Researcher: The target is a DUF596 domain-containing protein from Gammaproteobacteria, with this sequence: MKATCKELLEYKENLEGCSISTVWYVTPPERFSEKDFNFNQRKEFFLHLLRMLLETGKIRLGKHGEFLQGSVDELISRYDAAFPKTEGEWETRGEHLWFYEDDCPGGIVWIHDSGYEDWT

The starting design is an 85-residue minibinder: SPLVKRVGDSVVLVKERGKIIIAINVPAKGLPALMKIPLREVTPEGIERFKERLRARIASSDLSEEEKEELVEAVAEGIIELARQ

This is the structural model for those sequences.
Amino acid sequence: MKATCKELLEYKENLEGCSISTVWYVTPPERFSEKDFNFNQRKEFFLHLLRMLLETGKIRLGKHGEFLQGSVDELISRYDAAFPKTEGEWETRGEHLWFYEDDCPGGIVWIHDSGYEDWT
Amino acid sequence: SPLVKRVGDSVVLVKERGKIIIAINVPAKGLPALMKIPLREVTPEGIERFKERLRARIASSDLSEEEKEELVEAVAEGIIELARQ
């Protein structure tokens, strides 16, 4: 489950400055809902989008004013390991509010074209 | 946390950090259309400019002209309501 190049460009242009929970809320594209899209497929799409944004240099990840350290692979693996495992767990943890719990590795820092680091 | 408002089945509005994100999934295109408007631009003049941008964005959709205008007005109303919260 992956964003297309066109979708990535739209996300990069329009989500700059948005929190990680907003990114979750406005993704994935409607085309997945027509194919019995489930929680794990949504999570996989979301984590792959984060990977793509990290790889392009458009975002970094951070928590408590400090950037998370590690390779892109390591960072995405930390999110995957911490992410609620089922839709039931997700709902019990407060849905998108999970991104603000200590278990979540961090949030998005948008890197503007000027170099400005936009902590969300 | 962001504030979220839904407009029909096709639009999600999210208020966060001084702006509103508008996520539109127009039928038959199958792609999200993402737009944004800063809260400081939620004025009568700013909303009219936003409506023109939205009309341009959905012009090629499969919606009828009446459906397009209904969507434009519903989204604008949702933006105004969400800006007041």

Where do they meet?

Modeller: Every structure and outcome here is computed, and none is measured. The binder's strands lie against the target's Tyr11, Asn14, Leu15, Cys18, Thr22, Tyr25 and Val26. Polar contacts surround this patch, including salt bridges from binder Arg17 to target Asp118 and from binder Arg57 to target Glu10.

Researcher: Taking that as the working design, would P2R make it worse at binding or better?

Modeller: Worse, by prediction. Binder Pro2 sits in a loop and only grazes target Ser21, Thr22 and Tyr100, yet with arginine no reliable binding arrangement emerges. Such light contacts hardly explain the loss, though proline's rigidity may matter.

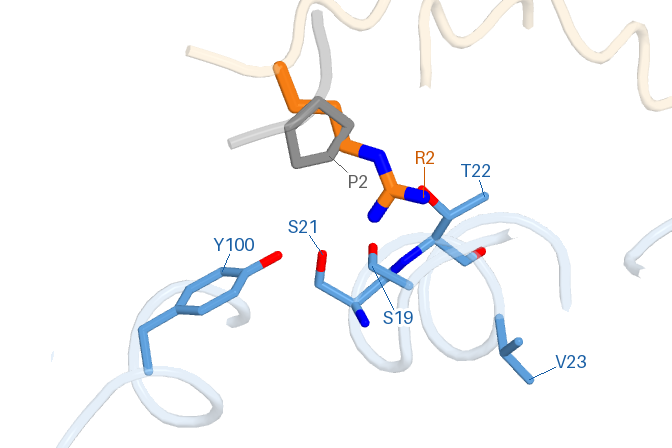
P2R overlaid on the earlier pose, with the old side chain gray, the new one orange, and target residues including Ser21, Thr22 and Tyr100 blue. In every panel, a dashed line is a polar contact in that particular model; only those that persist from model to model count as bonds in the text.

Researcher: Suppose V4Y were introduced. What would happen to binding?

Modeller: Little change is predicted, so valine stays. Binder Val4, on the first strand, rests against target Tyr25. Tyrosine keeps that contact, reaches target His96 and hydrogen-bonds to target Ser21, while binder Val12 also meets Tyr25. Extra contacts do not necessarily make a better design.

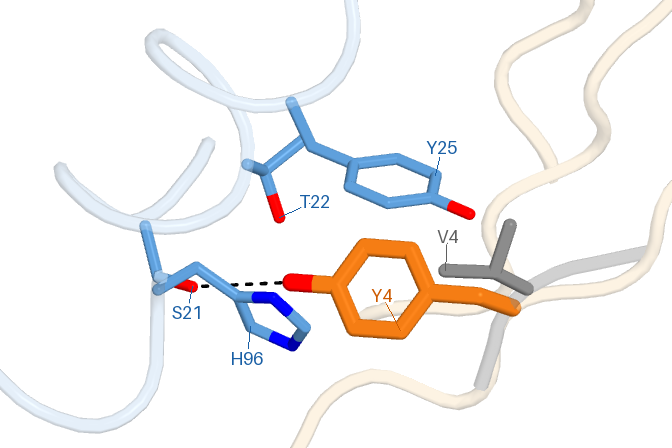
V4Y beside target Ser21, Tyr25 and His96.

Researcher: Does the E16M variant hold the target more tightly?

Modeller: Seemingly not; its predicted grip loosens. Binder Glu16, on the second strand, hydrogen-bonds to target Ser19 and Thr22, including the serine's backbone. Methionine cannot replace those bonds, which may be why the variant has no convincing placement.

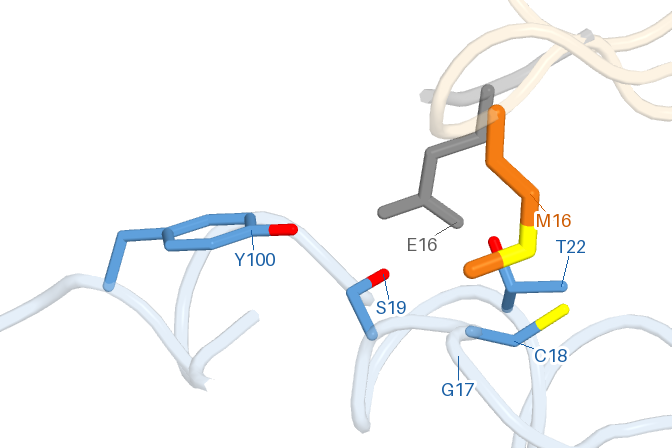
E16M overlaid on the earlier pose, near target Ser19 and Thr22.

Researcher: Hypothetically, would V4I make binding worse or better?

Modeller: Neither, as modelled, and it is not kept. Isoleucine preserves valine's contact with target Tyr25 and extends to His96, but a little more hydrophobic surface apparently adds little here.

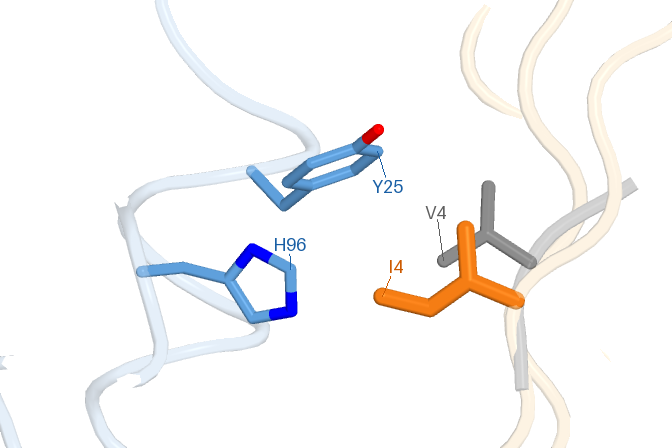
V4I with target Tyr25 and His96.

Researcher: What would happen if R17S were introduced?

Modeller: Binding is expected to stay about the same, and arginine remains. This binder loop position trades its salt bridge with target Asp118 for a hydrogen bond to the backbone of target Gly17. Binder Lys19 also gains one to the backbone of target Glu16, so gains may offset the loss.

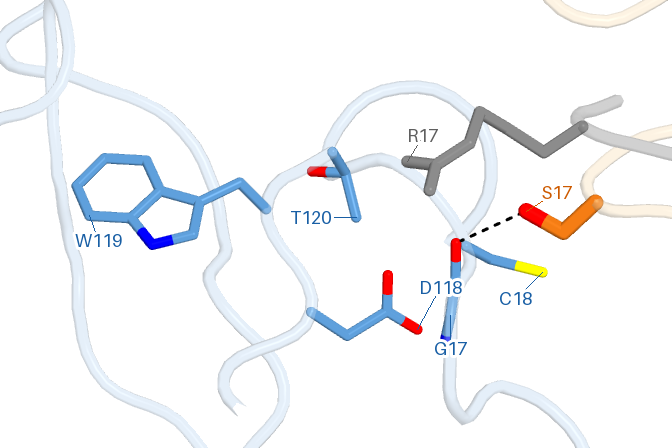
R17S near target Gly17, Asp118 and Thr120.

Researcher: Does L34K give a tighter hold?

Modeller: No, the computed hold weakens. Binder Leu34, on the fourth strand, nestles against target Tyr11, Asn14 and Leu15, and its backbone hydrogen-bonds to target Glu10. Lysine leaves the complex uncertain, plausibly because burying a charge there is costly.

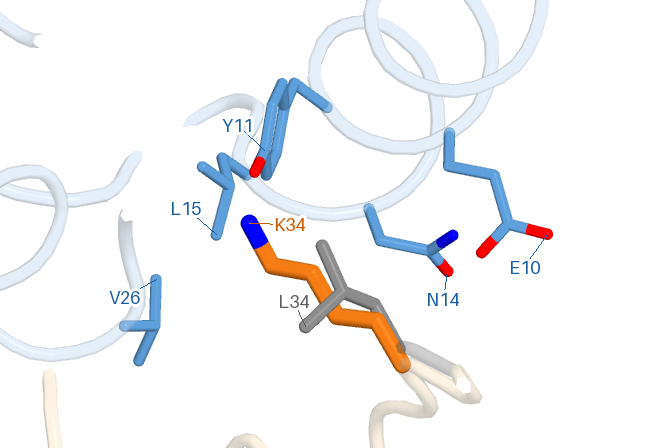
L34K overlaid on the earlier pose, among target Tyr11, Asn14 and Leu15.

Researcher: Would V14E make the binder worse or better?

Modeller: Worse, the prediction says. Binder Val14, on the second strand, lies against target Thr22. With glutamate there is no dependable pose, perhaps because a charged group must shed water to occupy valine's place.

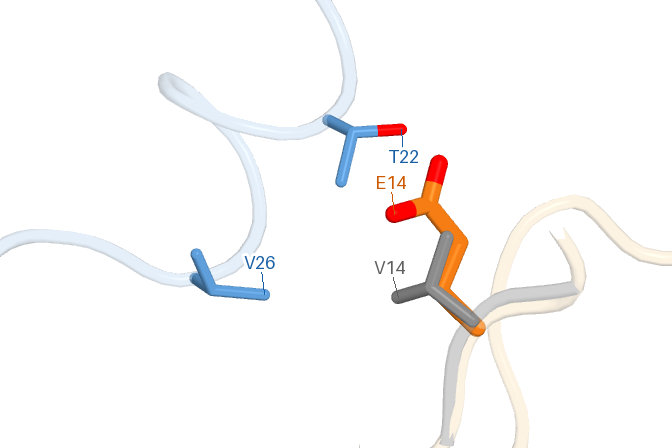
V14E overlaid on the earlier pose, by target Thr22 and Val26.

Researcher: Suppose the change were V4M. How would binding respond?

Modeller: It is predicted to weaken. Valine contacts target Tyr25, whereas the methionine variant cannot be placed with confidence. Size alone is an unlikely cause, since tyrosine is tolerated. A flexible chain with no strong polar anchor may suit this spot poorly.

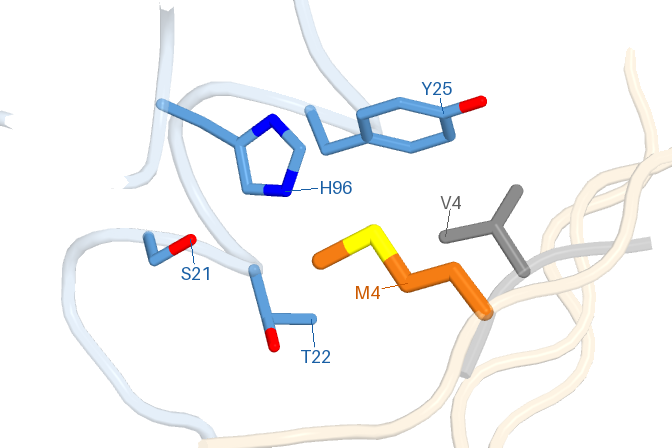
V4M with target Ser21, Tyr25 and His96.

Researcher: Does the K19R variant hold on more tightly?

Modeller: Yes, according to the prediction, and it becomes the working design. Binder Lys19, on the third strand, only brushes target Glu16, Gly17 and Cys18. Arginine hydrogen-bonds to the Gly17 backbone, and binder Pro32 gains contact with target Tyr11. Arginine's broad guanidinium group probably reaches the backbone carbonyl more readily.

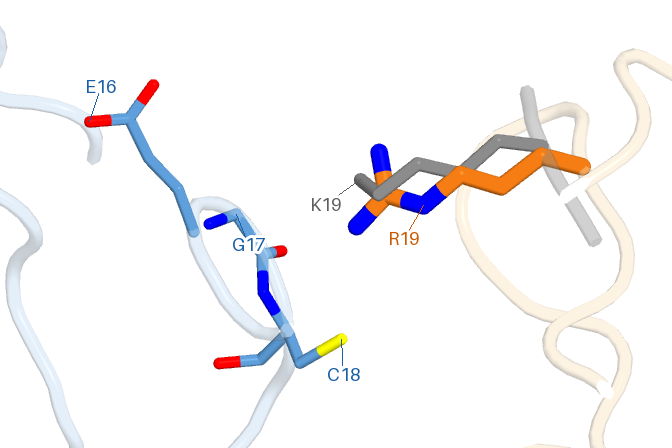
K19R beside target Glu16, Gly17 and Cys18.

Researcher: Hypothetically, is binding worse or better with V14N?

Modeller: Worse, as computed. Valine's contact with target Thr22 gives way to asparagine touching target Val26 and hydrogen-bonding to its backbone, with the binder in a different pose. Together with V14E, this suggests a preference for a nonpolar side chain.

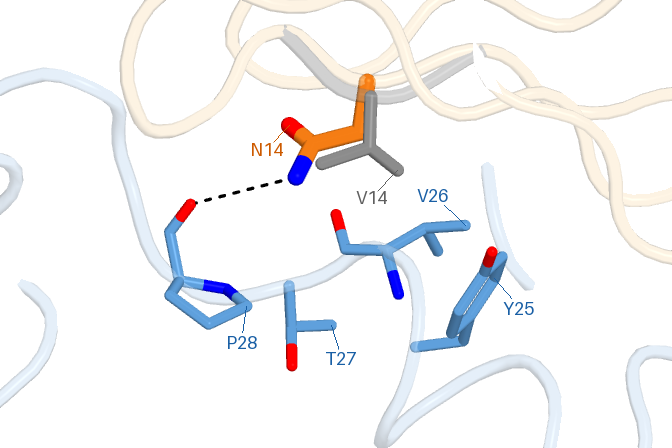
V14N near target Tyr25, Val26 and Pro28, with the old binder overlaid on the new pose.

Researcher: Suppose V4E were introduced. What then?

Modeller: Predicted binding improves greatly, and the change joins the working design. Glutamate keeps the contact with target Tyr25, and both touches and hydrogen-bonds to target His96. Binder Val12 gains contact with target Val26, binder Val14 with target Tyr25, and binder Lys36 bonds to the backbone of target Glu16. Binder Ser1 and Pro2 lose their contacts with target Tyr100 and Ser21, respectively. Tyrosine and isoleucine also reach His96 without benefit, so the hydrogen bond to it is a plausible difference.

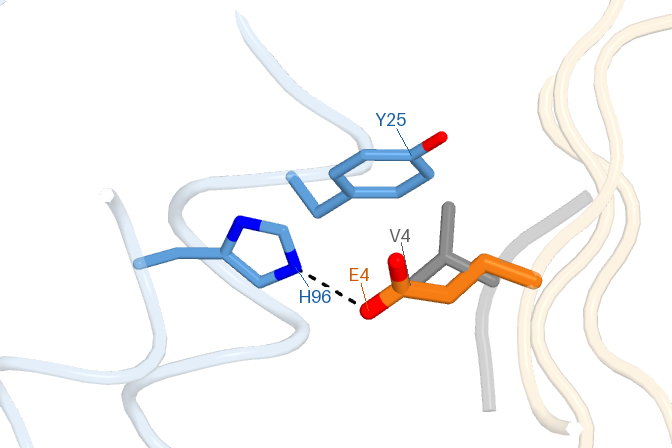
V4E with target Tyr25 and His96.

Researcher: Does V12K tighten the grip?

Modeller: Seemingly not; the modelled grip slackens. Binder Val12, on the second strand, covers target Tyr25 and Val26. Lysine keeps Tyr25 and bonds to its backbone, but loses Val26 and brings a positive charge near target Arg42. Other contacts come and go across the interface, but repulsion and lost packing are likely causes.

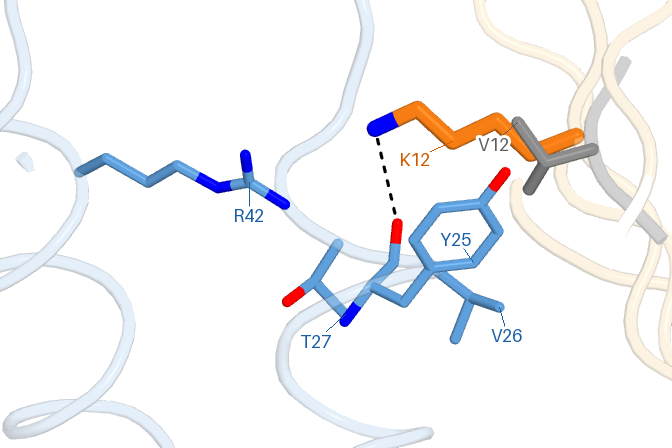
V12K near target Tyr25, Val26 and Arg42.

Researcher: Would L34I make binding worse or better?

Modeller: Better, by prediction, so it is carried forward. Isoleucine retains the backbone bond to target Glu10 and the packing against Tyr11, Asn14 and Leu15, dropping a contact that leucine makes with target Val26 in the working design. The contacts don't explain the gain. Isoleucine's beta-branched shape favors strands, which might help.

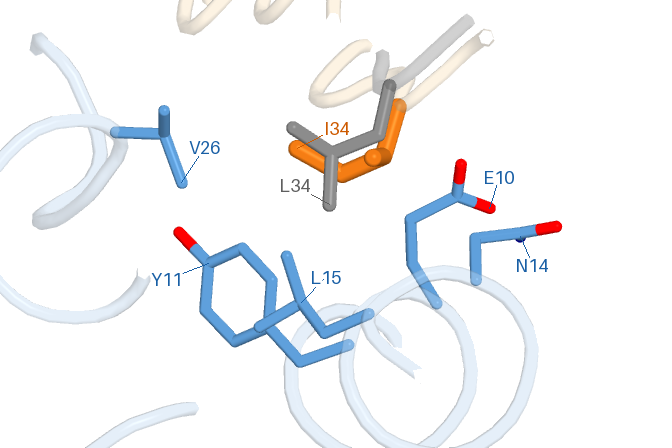
L34I among target Glu10, Tyr11, Asn14, Leu15 and Val26.

Researcher: What would N25I do to binding?

Modeller: It is expected to weaken sharply. In the working design, the binder's loop residue Asn25 lies against target Pro29 and Glu30. Isoleucine yields no trustworthy complex, possibly because a branched, greasy side chain fits poorly in this loop beside an acidic residue.

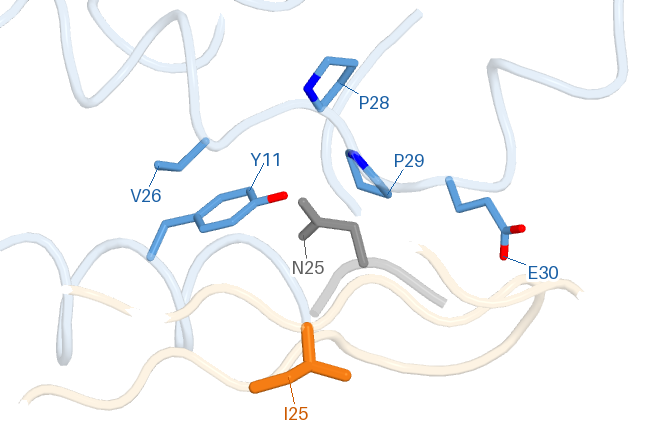
N25I overlaid on the earlier pose, near target Pro28, Pro29 and Glu30.

Researcher: Does the A23Q variant hold the target more firmly?

Modeller: No, its predicted hold is far looser. Binder Ala23, on the third strand, touches target Val26. Glutamine keeps that contact and bonds to the Val26 backbone, and binder Ile34 gains a backbone bond to target Asn14. However, binder Asn25 loses target Pro29, and binder Lys36 loses its bond to the Asn14 backbone. The longer side chain may disturb a close fit.

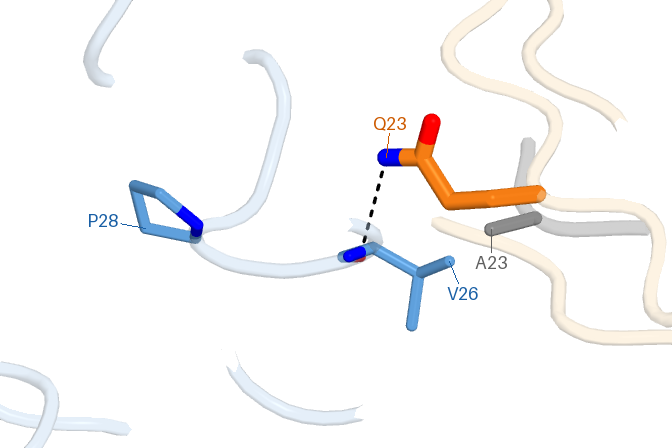
A23Q beside target Val26 and Pro28.

Researcher: Hypothetically, would I34P be worse or better?

Modeller: Far worse, as modelled, with no credible docking. Binder Ile34 offers a backbone bond to target Glu10 and packing against Tyr11, Asn14 and Leu15. Proline lacks an amide hydrogen and distorts strands, so it may compromise both.

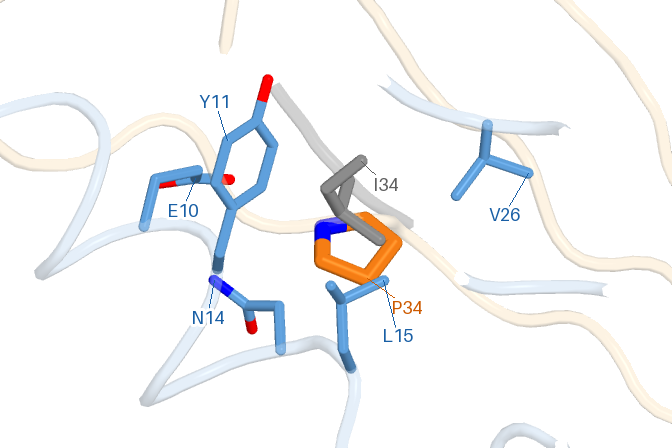
I34P overlaid on the earlier pose, by target Glu10, Tyr11, Asn14 and Leu15.

Researcher: Suppose E4Y were introduced. What would happen?

Modeller: Computed binding weakens, so glutamate stays. Tyrosine still contacts target Tyr25 and His96, but hydrogen-bonds to target Ser21 in place of His96, while binder Lys36 gains packing against target Asn14. This supports the inference that the identity of the bonding partner matters.

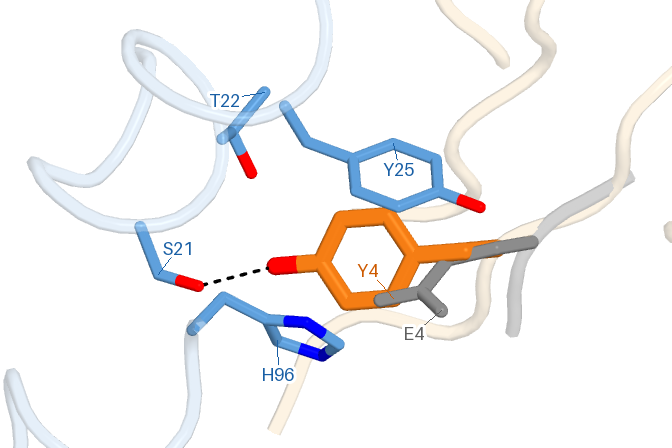
E4Y with target Ser21, Tyr25 and His96.

Researcher: Does the R57K variant hold on more tightly?

Modeller: Seemingly not; its predicted grip stays similar, and arginine is retained. From the binder's first helix, either residue forms a salt bridge with target Glu10, so either positive group appears to serve.

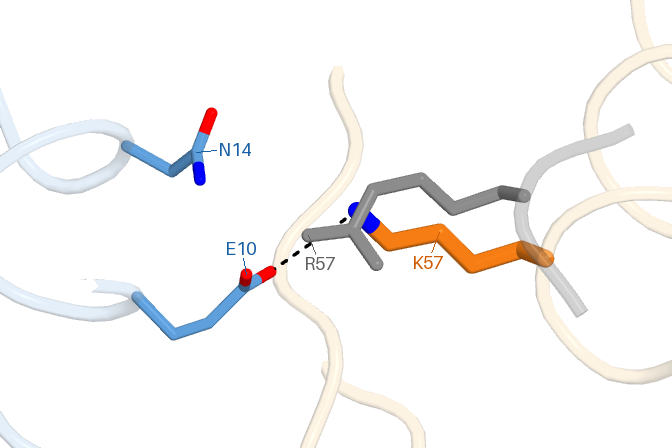
R57K near target Glu10 and Asn14.

Researcher: Which design is best overall?

Modeller: The one carrying V4E, K19R and L34I, which is predicted to bind far better than the start and has a confidently modelled interface. Its sequence is: SPLEKRVGDSVVLVKERGRIIIAINVPAKGLPAIMKIPLREVTPEGIERFKERLRARIASSDLSEEEKEELVEAVAEGIIELARQ

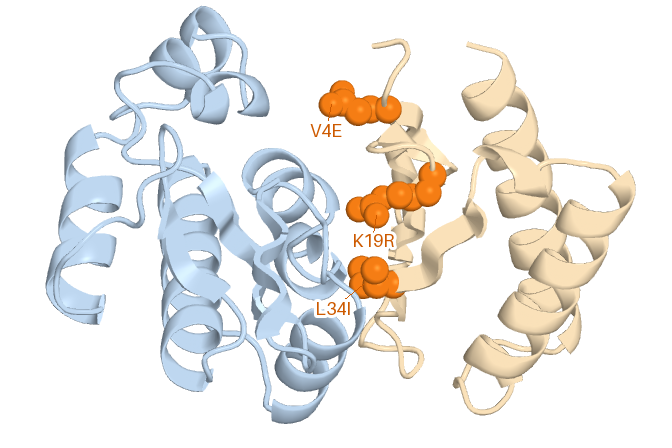
The whole final complex, with the target pale blue, the binder pale orange and side chains that differ from the start as orange spheres.

Researcher: What does this target want from a binder?

Modeller: The predictions favor a compact nonpolar center. Binder Val12 and Val14 cover target Thr22, Tyr25 and Val26, the binder's small Ala23 fits against target Val26, and binder Ile34 meets target Tyr11, Asn14 and Leu15 with its backbone bonded to Glu10.

Around that center they favor well-placed polar groups: binder Glu4 for target His96, binder Glu16 for target Ser19 and Thr22, binder Arg19 for the backbone of target Gly17, and binder Asn25 beside target Pro29 and Glu30. Binder position 17 tolerates serine, and position 57 accepts lysine.

On the binder, they disfavor charged or polar replacements at positions 12, 14 and 34, proline at 34, a longer side chain at 23, and hydrophobic replacements for Glu4, Glu16 or Asn25. They also favor keeping binder Pro2 over arginine, light as its contacts are.